# Exploring an antibody interface with a winged helix-turn-helix protein

The starting design is an antibody Fv that rests loops from both its heavy chain (HC) and light chain (LC) against the target, a winged helix-turn-helix domain-containing protein from Aeromonas.

Target sequence: MDPDHAPHLHAFGRFVLDSKQLTLTRSQDGNPTSVRVSAAEARLLHFFLTHAGCLHSKETLLAIGWDGRPVSASSLPVAIANLRRYLDTPEQEAVIRTLPRQGYLLMLSPAAMQAIPTTSPPP

Starting design: VH: QVQLVQSGAEVKKPGSSVKVSCKASGGSFRLEVTSWVRQAPGQGLEWMGGILALLDVANYAQKFQGRVTITADESTSTAYMELSSLRSEDTAVYYCARDNLFSYDNSLDYWGRGTLVTVSS VL: DIQMTQSPSTLSASVGDRVTITCRASEGYDNTLAWYQQKPGKAPKLLIYKASSLYSGVPSRFSGSRSGTEFTLTISSLQPDDFATYYCQQSNEDDITFGGGTKVEIK

This is the structural model for those sequences.
């Protein structure tokens, strides 16, 4: 195994998302705390992290979070509310913004952006 | 210190258009949503729309869709709101406001002083 | 579309009174809510954001709370500067909507 490649671990600021174990861990003064996340929440957060600063429609996020399966109208709003709660820290390293009628985007602080692996954005 | 300076009062005839400017200073215009809120005399607040300058993406209240155009010019840190096909009920004070950067929750923490637009024959 | 019902429309109170203003959203899971104060001839001023967070520089006698789709602004001890009109504002994925306003008047 390539020791520099842990594709299921996604670090940003003081957070690490483990998309395999479905946990979001935050470091605070050397004491990590973890919450469990749903599979949809993990897929959404990972998608946001790899497309930070981009606007995503409700339809796109529904497809990403639930593998294109039909879900209730409340599924996305509830998942977004949960992610906001997990990310709510005084540092505001990662903030999900709603642009009504347009969609959602993730805003990252400069420090949080430096921790994300660089990928080529699609056109 | 964040300031939003709006263009001056206007008197317009029915059927014409108005374009109100909102120049921002003291902040990071590119990362801000500039929103437009109007208030008819003696009435409450009504959200019209806004623009996120970073992405050049505007959103509009359904009531104003098709009549309002919101744009931003990053080089001058100025947002614009243009309302077409004016009617007498469009007489109002038009405010620009900046979204709250402590939370990005669409609350509006800095407001311009307002621009009175009067539509009369 | 989210409807916001703000009550009461007018409230008479004396200095020192505890004042409570309510906004109810017709629905919502991810609603955020803000409270504003507006005096005649002036732009609104932000008091509370995220339902319960006090904006910088706002006196601590102002507080906000949420229970389901009901949001409350409380002024613990009314001061002379607090006679004004108050508006709630909700935001969700579809819309931004202001309440109808509450005018707080001297009794």
């Amino acid at each position: 195994m390539d020791p520099d490649h842990a594709p299921h671990l996604h670090a940003f600021g003081r957070f690490v998302l483990d998309s395999k174990q479905l946990t979001l861990t935050r470091s605070q003064d050397g004491n990590p705390t973890s919450v469990r996340v749903s599979a949809a929440e993990a897929r959404l957060l990972h998608f946001f992290l790899t497309h930070a600063g981009c606007l995503h429609s409700k339809e796109t996020l529904l497809a990403i979070g639930w593998d294109g399966r039909p879900v209730s109208a409340s599924s996305l709003p509830v998942a977004i509310a949960n992610l906001r709660r997990y990310l709510d820290t005084p540092e505001q390293e990662a903030v999900i913004r709603t642009l009504p009628r347009q969609g959602y985007l993730l805003m990252l602080s400069p420090a949080a952006m430096q921790a994300i692996p660089t990928t080529s954005p699609p056109p | 210190q964040v300031q939003l300076v709006q263009s001056g009062a206007e008197v317009k005839k029915p059927g014409s258009s108005v374009k109100v400017s909102c120049k921002a200073s003291g902040g990071s215009f590119r990362l801000e949503v500039t929103s437009w809120v109007r208030q008819a005399p003696g009435q409450g607040l009504e959200w019209m729309g806004g623009i996120l300058a970073l992405l050049d993406v505007a959103n509009y209240a359904q009531k104003f869709q098709g009549r309002v155009t919101i744009t931003a010019d990053e080089s001058t840190s100025t947002a614009y709101m243009e309302l077409s096909s004016l009617r007498s009920e469009d007489t109002a004070v038009y405010y620009c406001a900046r979204d709250n950067l402590f939370s990005y929750d669409n609350s509006l923490d800095y407001w311009g002083r307002g621009t009175l637009v009067t539509v009369s024959s | 579309d989210i409807q916001m019902t703000q009550s009461p429309s007018t409230l008479s109170a004396s200095v020192g009174d505890r004042v409570t203003i309510t906004c109810r959203a017709s629905e919502g899971y991810d609603n955020t809510l803000a409270w504003y104060q507006q005096k005649p001839g002036k732009a609104p001023k932000l008091l509370i954001y995220k339902a319960s967070s006090l904006y910088s520089g706002v006196p601590s006698r102002f507080s906000g709370s949420r229970s389901g789709t009901e949001f409350t602004l409380t002024i613990s001890s009314l001061q002379p500067d607090d006679f004004a009109t108050y508006y709630c504002q909700q935001s969700n994925e579809d819309d931004i909507t202001f309440g109808g306003g509450t005018k707080v008047e001297i009794k």

Numbering is sequential along each chain, and residues without an HC or LC label belong to the target. The heavy chain covers the strand bearing Arg97 and Leu99 and the loop that follows. The light chain reaches Lys58 and the helix around Pro77.

Each design modifies the baseline, the best design so far. Every structure, gain, loss and neutral effect here is a computational estimate rather than a measurement.

## Design 1

HC Asp99 forms a salt bridge with Arg97, and HC Tyr104 rests on Val95 and Arg97. LC Glu93 pairs with Lys58 and hydrogen-bonds to target Tyr104 and the Arg101 backbone. What happens on changing HC Asp99 to Tyr, HC Tyr104 to Pro and LC Glu93 to Leu?

Result: The combination is predicted to be harmful. HC Tyr99 and LC Leu93 pack against their predecessors' partners, while HC Pro104 makes little contact. Losing both salt bridges may outweigh the new packing.

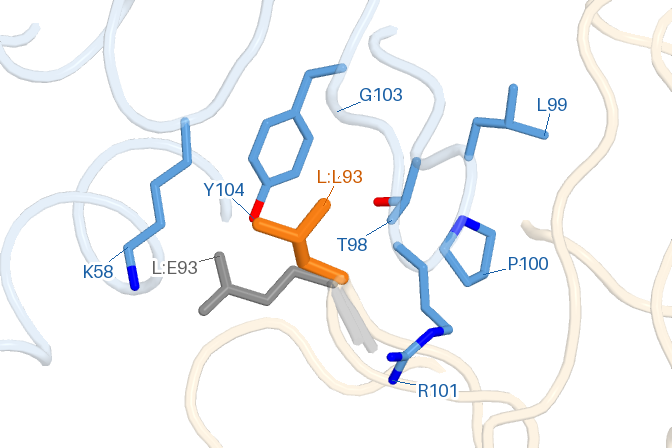
LC Glu93 (gray) to Leu (orange), with target residues including Lys58, Arg101 and Tyr104 in blue. Dashes in these pictures mark polar contacts in a single prediction; a bond that most other predictions lack is treated as absent in the text.

## Design 2

HC Val57 lies against Leu55 and Gln102, and HC Tyr104 against Val95 and Arg97. How do HC Val57 to Met and HC Tyr104 to Asp fare?

Result: They are predicted to be very harmful. No reliable pose emerges, so contacts cannot explain why.

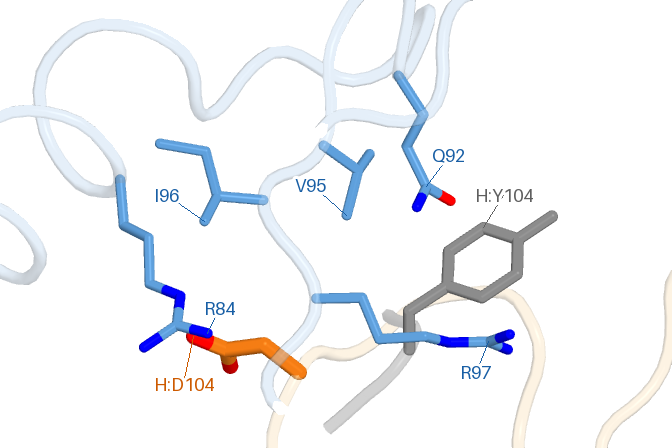
HC Tyr104 to Asp, overlaid on the baseline pose near target Arg84, Val95 and Arg97.

## Design 3

HC Val33 grazes Arg97 and Leu99, HC Phe102 makes a backbone hydrogen bond to Gln92, and LC Glu93 bridges to Lys58. What about HC Val33 to Glu, HC Phe102 to Asp and LC Glu93 to Asp?

Result: This set is predicted to be strongly harmful. Neither new HC acid finds a firm partner. The shorter LC Asp93 keeps the salt bridge but loses the hydrogen bond to target Tyr104. Poorly compensated charges may contribute.

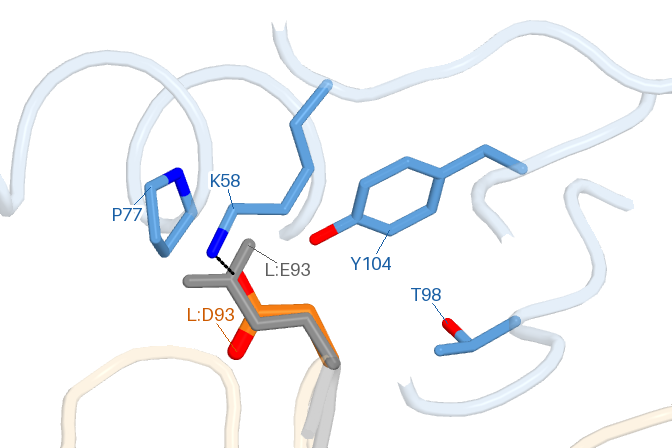
LC Glu93 to Asp beside target Lys58 and Tyr104.

## Design 4

HC Asp109, in CDR-H3, has no lasting target contact. What does HC Asp109 to Phe do?

Result: It is predicted to be harmless, and the baseline stays. Contacts shift elsewhere, but the ring also fails to engage the target, probably explaining the neutral outcome.

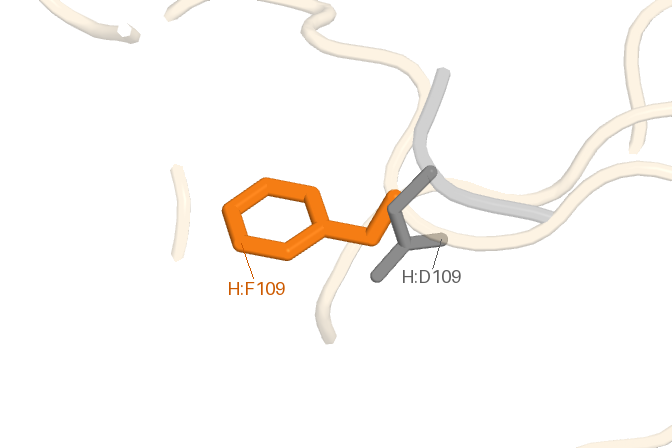
HC Asp109 to Phe, with no target residue near enough to draw.

## Design 5

HC Tyr104 leans on Val95 and Arg97. What follows from HC Tyr104 to Gln alone?

Result: The substitution is predicted to be harmless and is not kept. The glutamine meets Asp88 and Val95, while HC Asn100 and HC Leu101 engage Arg97, suggesting that the loop can compensate for the missing ring.

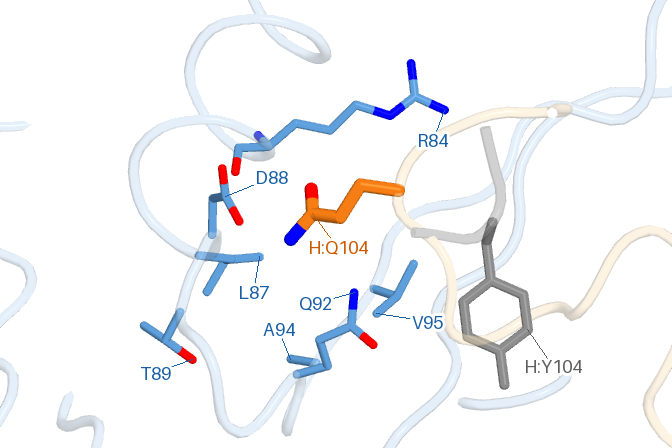
HC Tyr104 to Gln near target Asp88 and Val95, with the old binder overlaid on the new pose.

## Design 6

HC Thr34 makes no consistent contact, while HC Phe102 has its backbone bond to Gln92. How do HC Thr34 to Ile and HC Phe102 to Met compare with the baseline?

Result: Predicted to be harmless, the pair leaves the baseline in place. The methionine only brushes Gln92, but HC Val57 gains contact with Leu99, perhaps offsetting the lost bond.

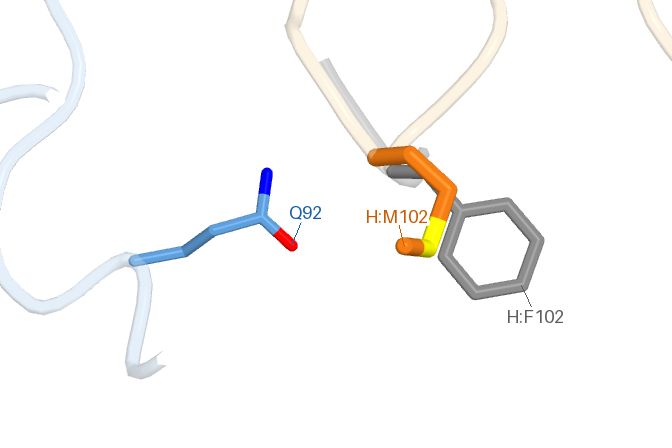
HC Phe102 to Met beside target Gln92.

## Design 7

HC Leu52, in CDR-H2, sits on Leu99. In CDR-H3, HC Asn100 has no steady partner and HC Leu101 skims Gln92 and Arg97. What comes of HC Leu52 to Tyr, HC Asn100 to Leu and HC Leu101 to Pro?

Result: Together they are predicted to be helpful, and all three enter the baseline. HC Tyr52 spans Leu99 and Leu105, while the other two only graze Arg97. HC Tyr104 shifts from Val95 to Arg84, and backbone bonds to Arg97 and Gln92 disappear. Wider coverage of the hydrophobic leucines may explain the gain, though proline could also reshape CDR-H3.

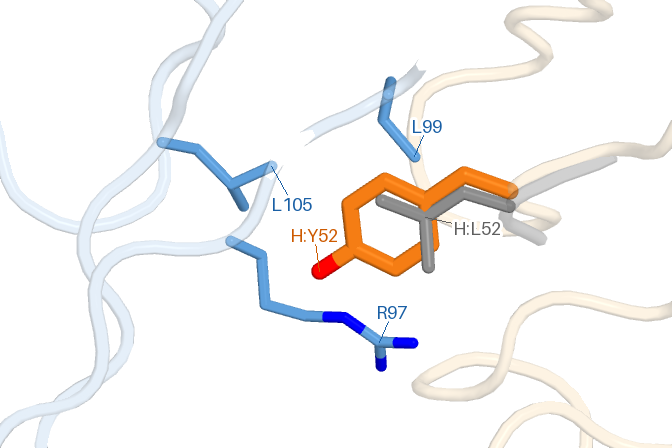
HC Leu52 to Tyr with target Arg97, Leu99 and Leu105.

## Design 8

LC Glu93, in CDR-L3, retains its Lys58 salt bridge and its hydrogen bonds to Arg101 and target Tyr104. What is the effect of LC Glu93 to Tyr?

Result: This single substitution is predicted to be helpful and is carried forward. The tyrosine packs against target Lys58, Gln102, Gly103 and Tyr104, keeps the Arg101 backbone bond and hydrogen-bonds to the Lys58 backbone. A broad ring with a polar tip appears to suit this site better than a negative charge.

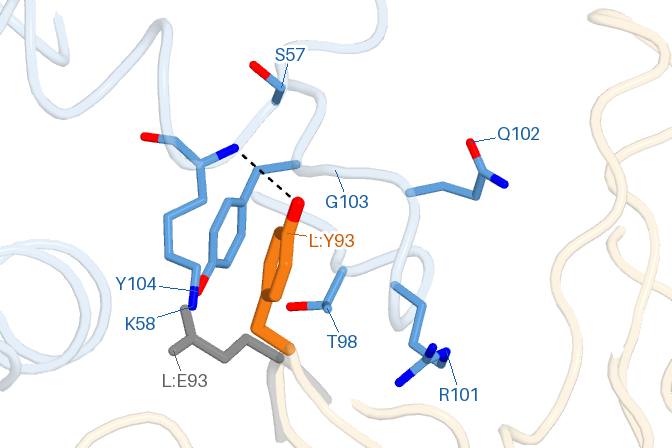
LC Glu93 to Tyr among target Lys58, Gln102, Gly103 and Tyr104.

## Design 9

HC Ser103 makes a backbone hydrogen bond to Arg97, and LC Tyr93 nestles between Lys58 and target Tyr104. What happens with HC Ser103 to Asn and LC Tyr93 to Gln?

Result: The pair is predicted to be harmful. HC Asn103 loses the Arg97 bond. LC Gln93 bonds to Arg101 and target Tyr104 but no longer covers Lys58, Gln102 or Gly103. Either loss could be responsible.

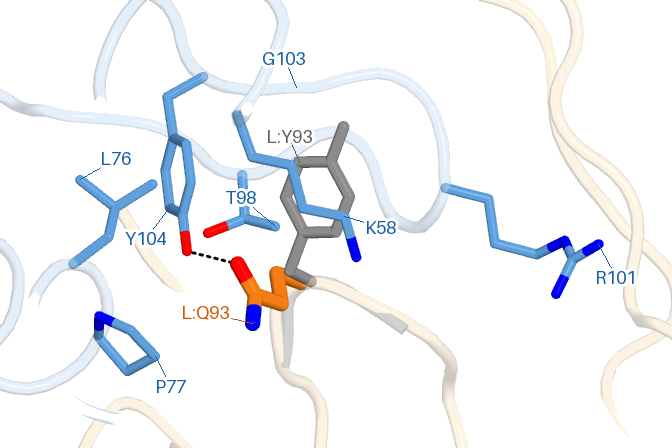
LC Tyr93 to Gln near target Lys58, Arg101 and Tyr104.

## Design 10

HC Tyr104 rests on Arg84, while LC Tyr93 covers Lys58 and target Gln102 through Tyr104. How do HC Tyr104 to Trp and LC Tyr93 to Asp perform?

Result: They are predicted to be harmful. The tryptophan still meets Arg84. LC Asp93 restores the Lys58 salt bridge but covers less surface, and LC Asp30 loses its hydrogen bond to target Tyr104. Charge pairing seems a poor replacement for the ring, although the substitutions are not separated.

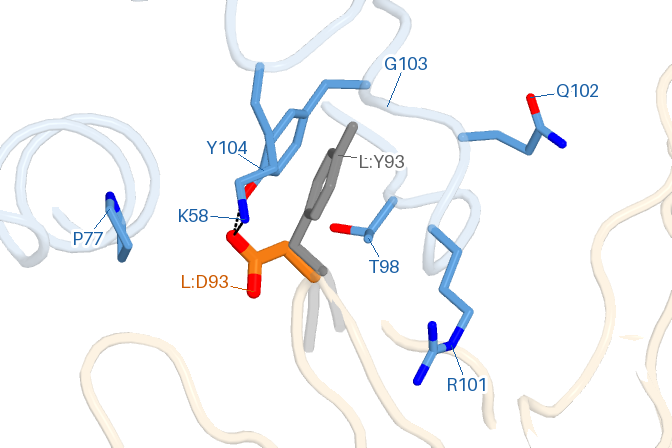
LC Tyr93 to Asp near target Lys58, Gly103 and Tyr104.

## Design 11

HC Val57 touches Leu55 and Gln102, and LC Tyr29, in CDR-L1, lies across Ser74, Pro77 and Val78. What do HC Val57 to Leu and LC Tyr29 to Arg bring?

Result: This design is predicted to be harmful. The leucine keeps only Leu55, the arginine keeps only Ser74, and LC Asp94 loses a salt bridge with Lys58. A flexible, charged side chain probably matches the largely nonpolar helix patch poorly.

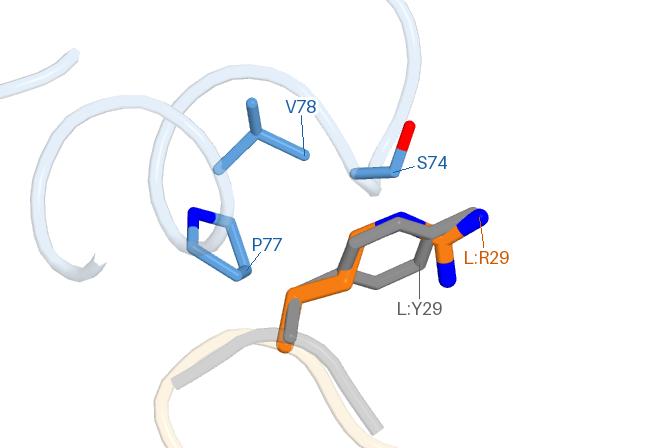
LC Tyr29 to Arg beside target Ser74, Pro77 and Val78.

## Design 12

HC Leu100 has a backbone hydrogen bond to Arg97, and LC Asn92 lightly contacts Thr98 and Pro100. Where do HC Leu100 to Glu and LC Asn92 to Ile lead?

Result: The pair is predicted to be helpful and joins the baseline. Both new residues only skim the target, so their own contacts do not explain it. The effect may be indirect: LC Asp30 trades target Pro77 and Tyr104 for Ala81 and a salt bridge with Arg84, while HC Asn59 settles against Pro100.

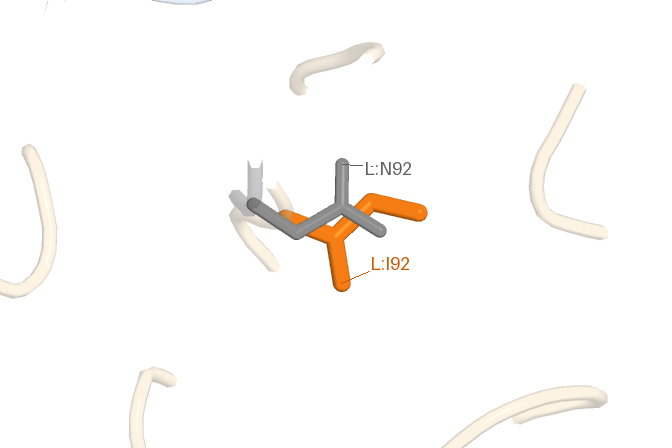
LC Asn92 to Ile, with no target residue within drawing range.

## Design 13

HC Tyr104 and LC Asp30 both engage Arg84, while LC Tyr93 contacts target Lys58, Arg101, Gly103 and Tyr104. What about HC Tyr104 to Glu, LC Asp30 to Glu and LC Tyr93 to Glu?

Result: The trio is predicted to be very harmful. HC Glu104 touches Arg84 and Val95, but neither it nor LC Glu30 forms a salt bridge with Arg84. LC Glu93 pairs with Lys58 yet gives up the ring's packing. Added acids apparently cannot make up for the lost fit.

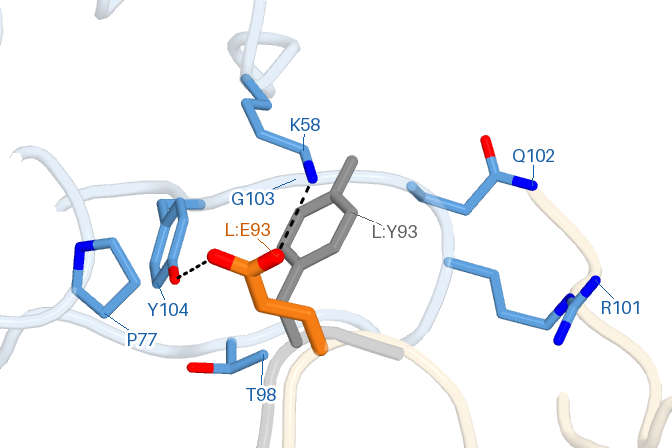
LC Tyr93 to Glu near target Lys58, Arg101 and Tyr104.

## Design 14

HC Tyr52 covers Leu99 and Leu105, and LC Tyr29 covers Ser74, Pro77 and Val78. How do HC Tyr52 to Trp and LC Tyr29 to Phe turn out?

Result: These substitutions are predicted to be strongly harmful. The tryptophan keeps Leu105 but exchanges Leu99 for Met107, while the phenylalanine preserves the helix contacts. The bulkier ring or the missing hydroxyls may matter, but the contacts hardly explain so large a drop.

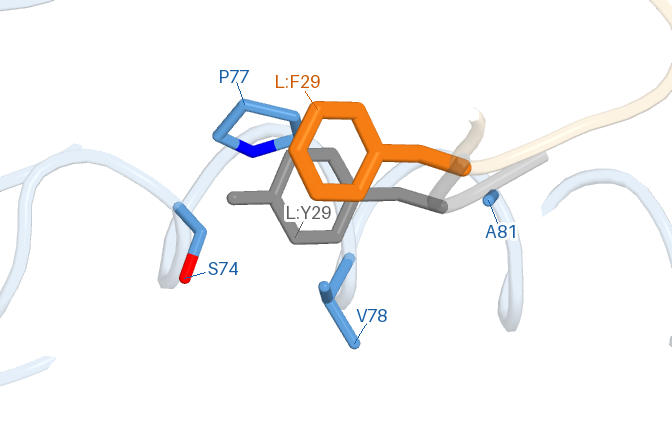
LC Tyr29 to Phe beside target Ser74, Pro77, Val78 and Ala81.

## What does this target want from a binder?

Design 12 is the best overall and is predicted to be far better than the start. It carries HC Tyr52, HC Glu100, HC Pro101, LC Ile92 and LC Tyr93.

Final design: VH: QVQLVQSGAEVKKPGSSVKVSCKASGGSFRLEVTSWVRQAPGQGLEWMGGIYALLDVANYAQKFQGRVTITADESTSTAYMELSSLRSEDTAVYYCARDEPFSYDNSLDYWGRGTLVTVSS VL: DIQMTQSPSTLSASVGDRVTITCRASEGYDNTLAWYQQKPGKAPKLLIYKASSLYSGVPSRFSGSRSGTEFTLTISSLQPDDFATYYCQQSIYDDITFGGGTKVEIK

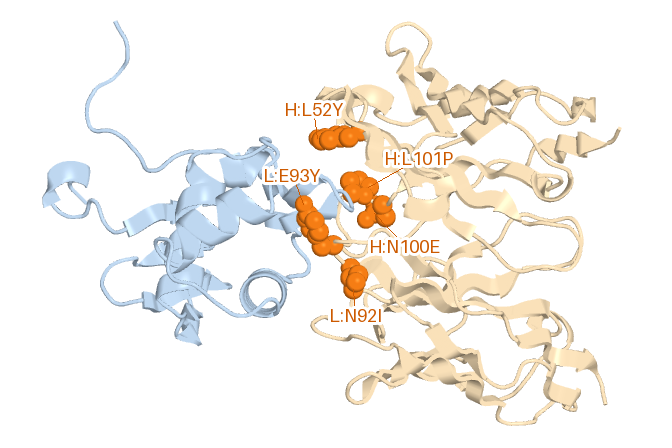
The final complex, with the target pale blue, the binder pale orange and side chains that differ from the start as orange spheres.

The predictions favor tyrosines at three sites: LC 93 between target Lys58 and Tyr104, HC 52 over Leu99 and Leu105, and LC 29 on the helix around Pro77. Only LC Tyr93 is supported by an isolated substitution.

Around them, the favored model keeps salt bridges from HC Asp99 to Arg97, LC Asp30 to Arg84 and LC Lys50 to Asp88. Compact HC Val57 meets Leu55 and Gln102, while HC Trp47, HC Asn59 and LC Ile96 surround Pro100. In the starting background, HC Met102, HC Gln104 and HC Phe109 appear tolerated.

Mostly through combined substitutions, the predictions argue against replacing the three tyrosines, even with other aromatics, against giving up the Arg97 and Arg84 salt bridges, and against trading close packing for an acid merely because a lysine or arginine lies nearby.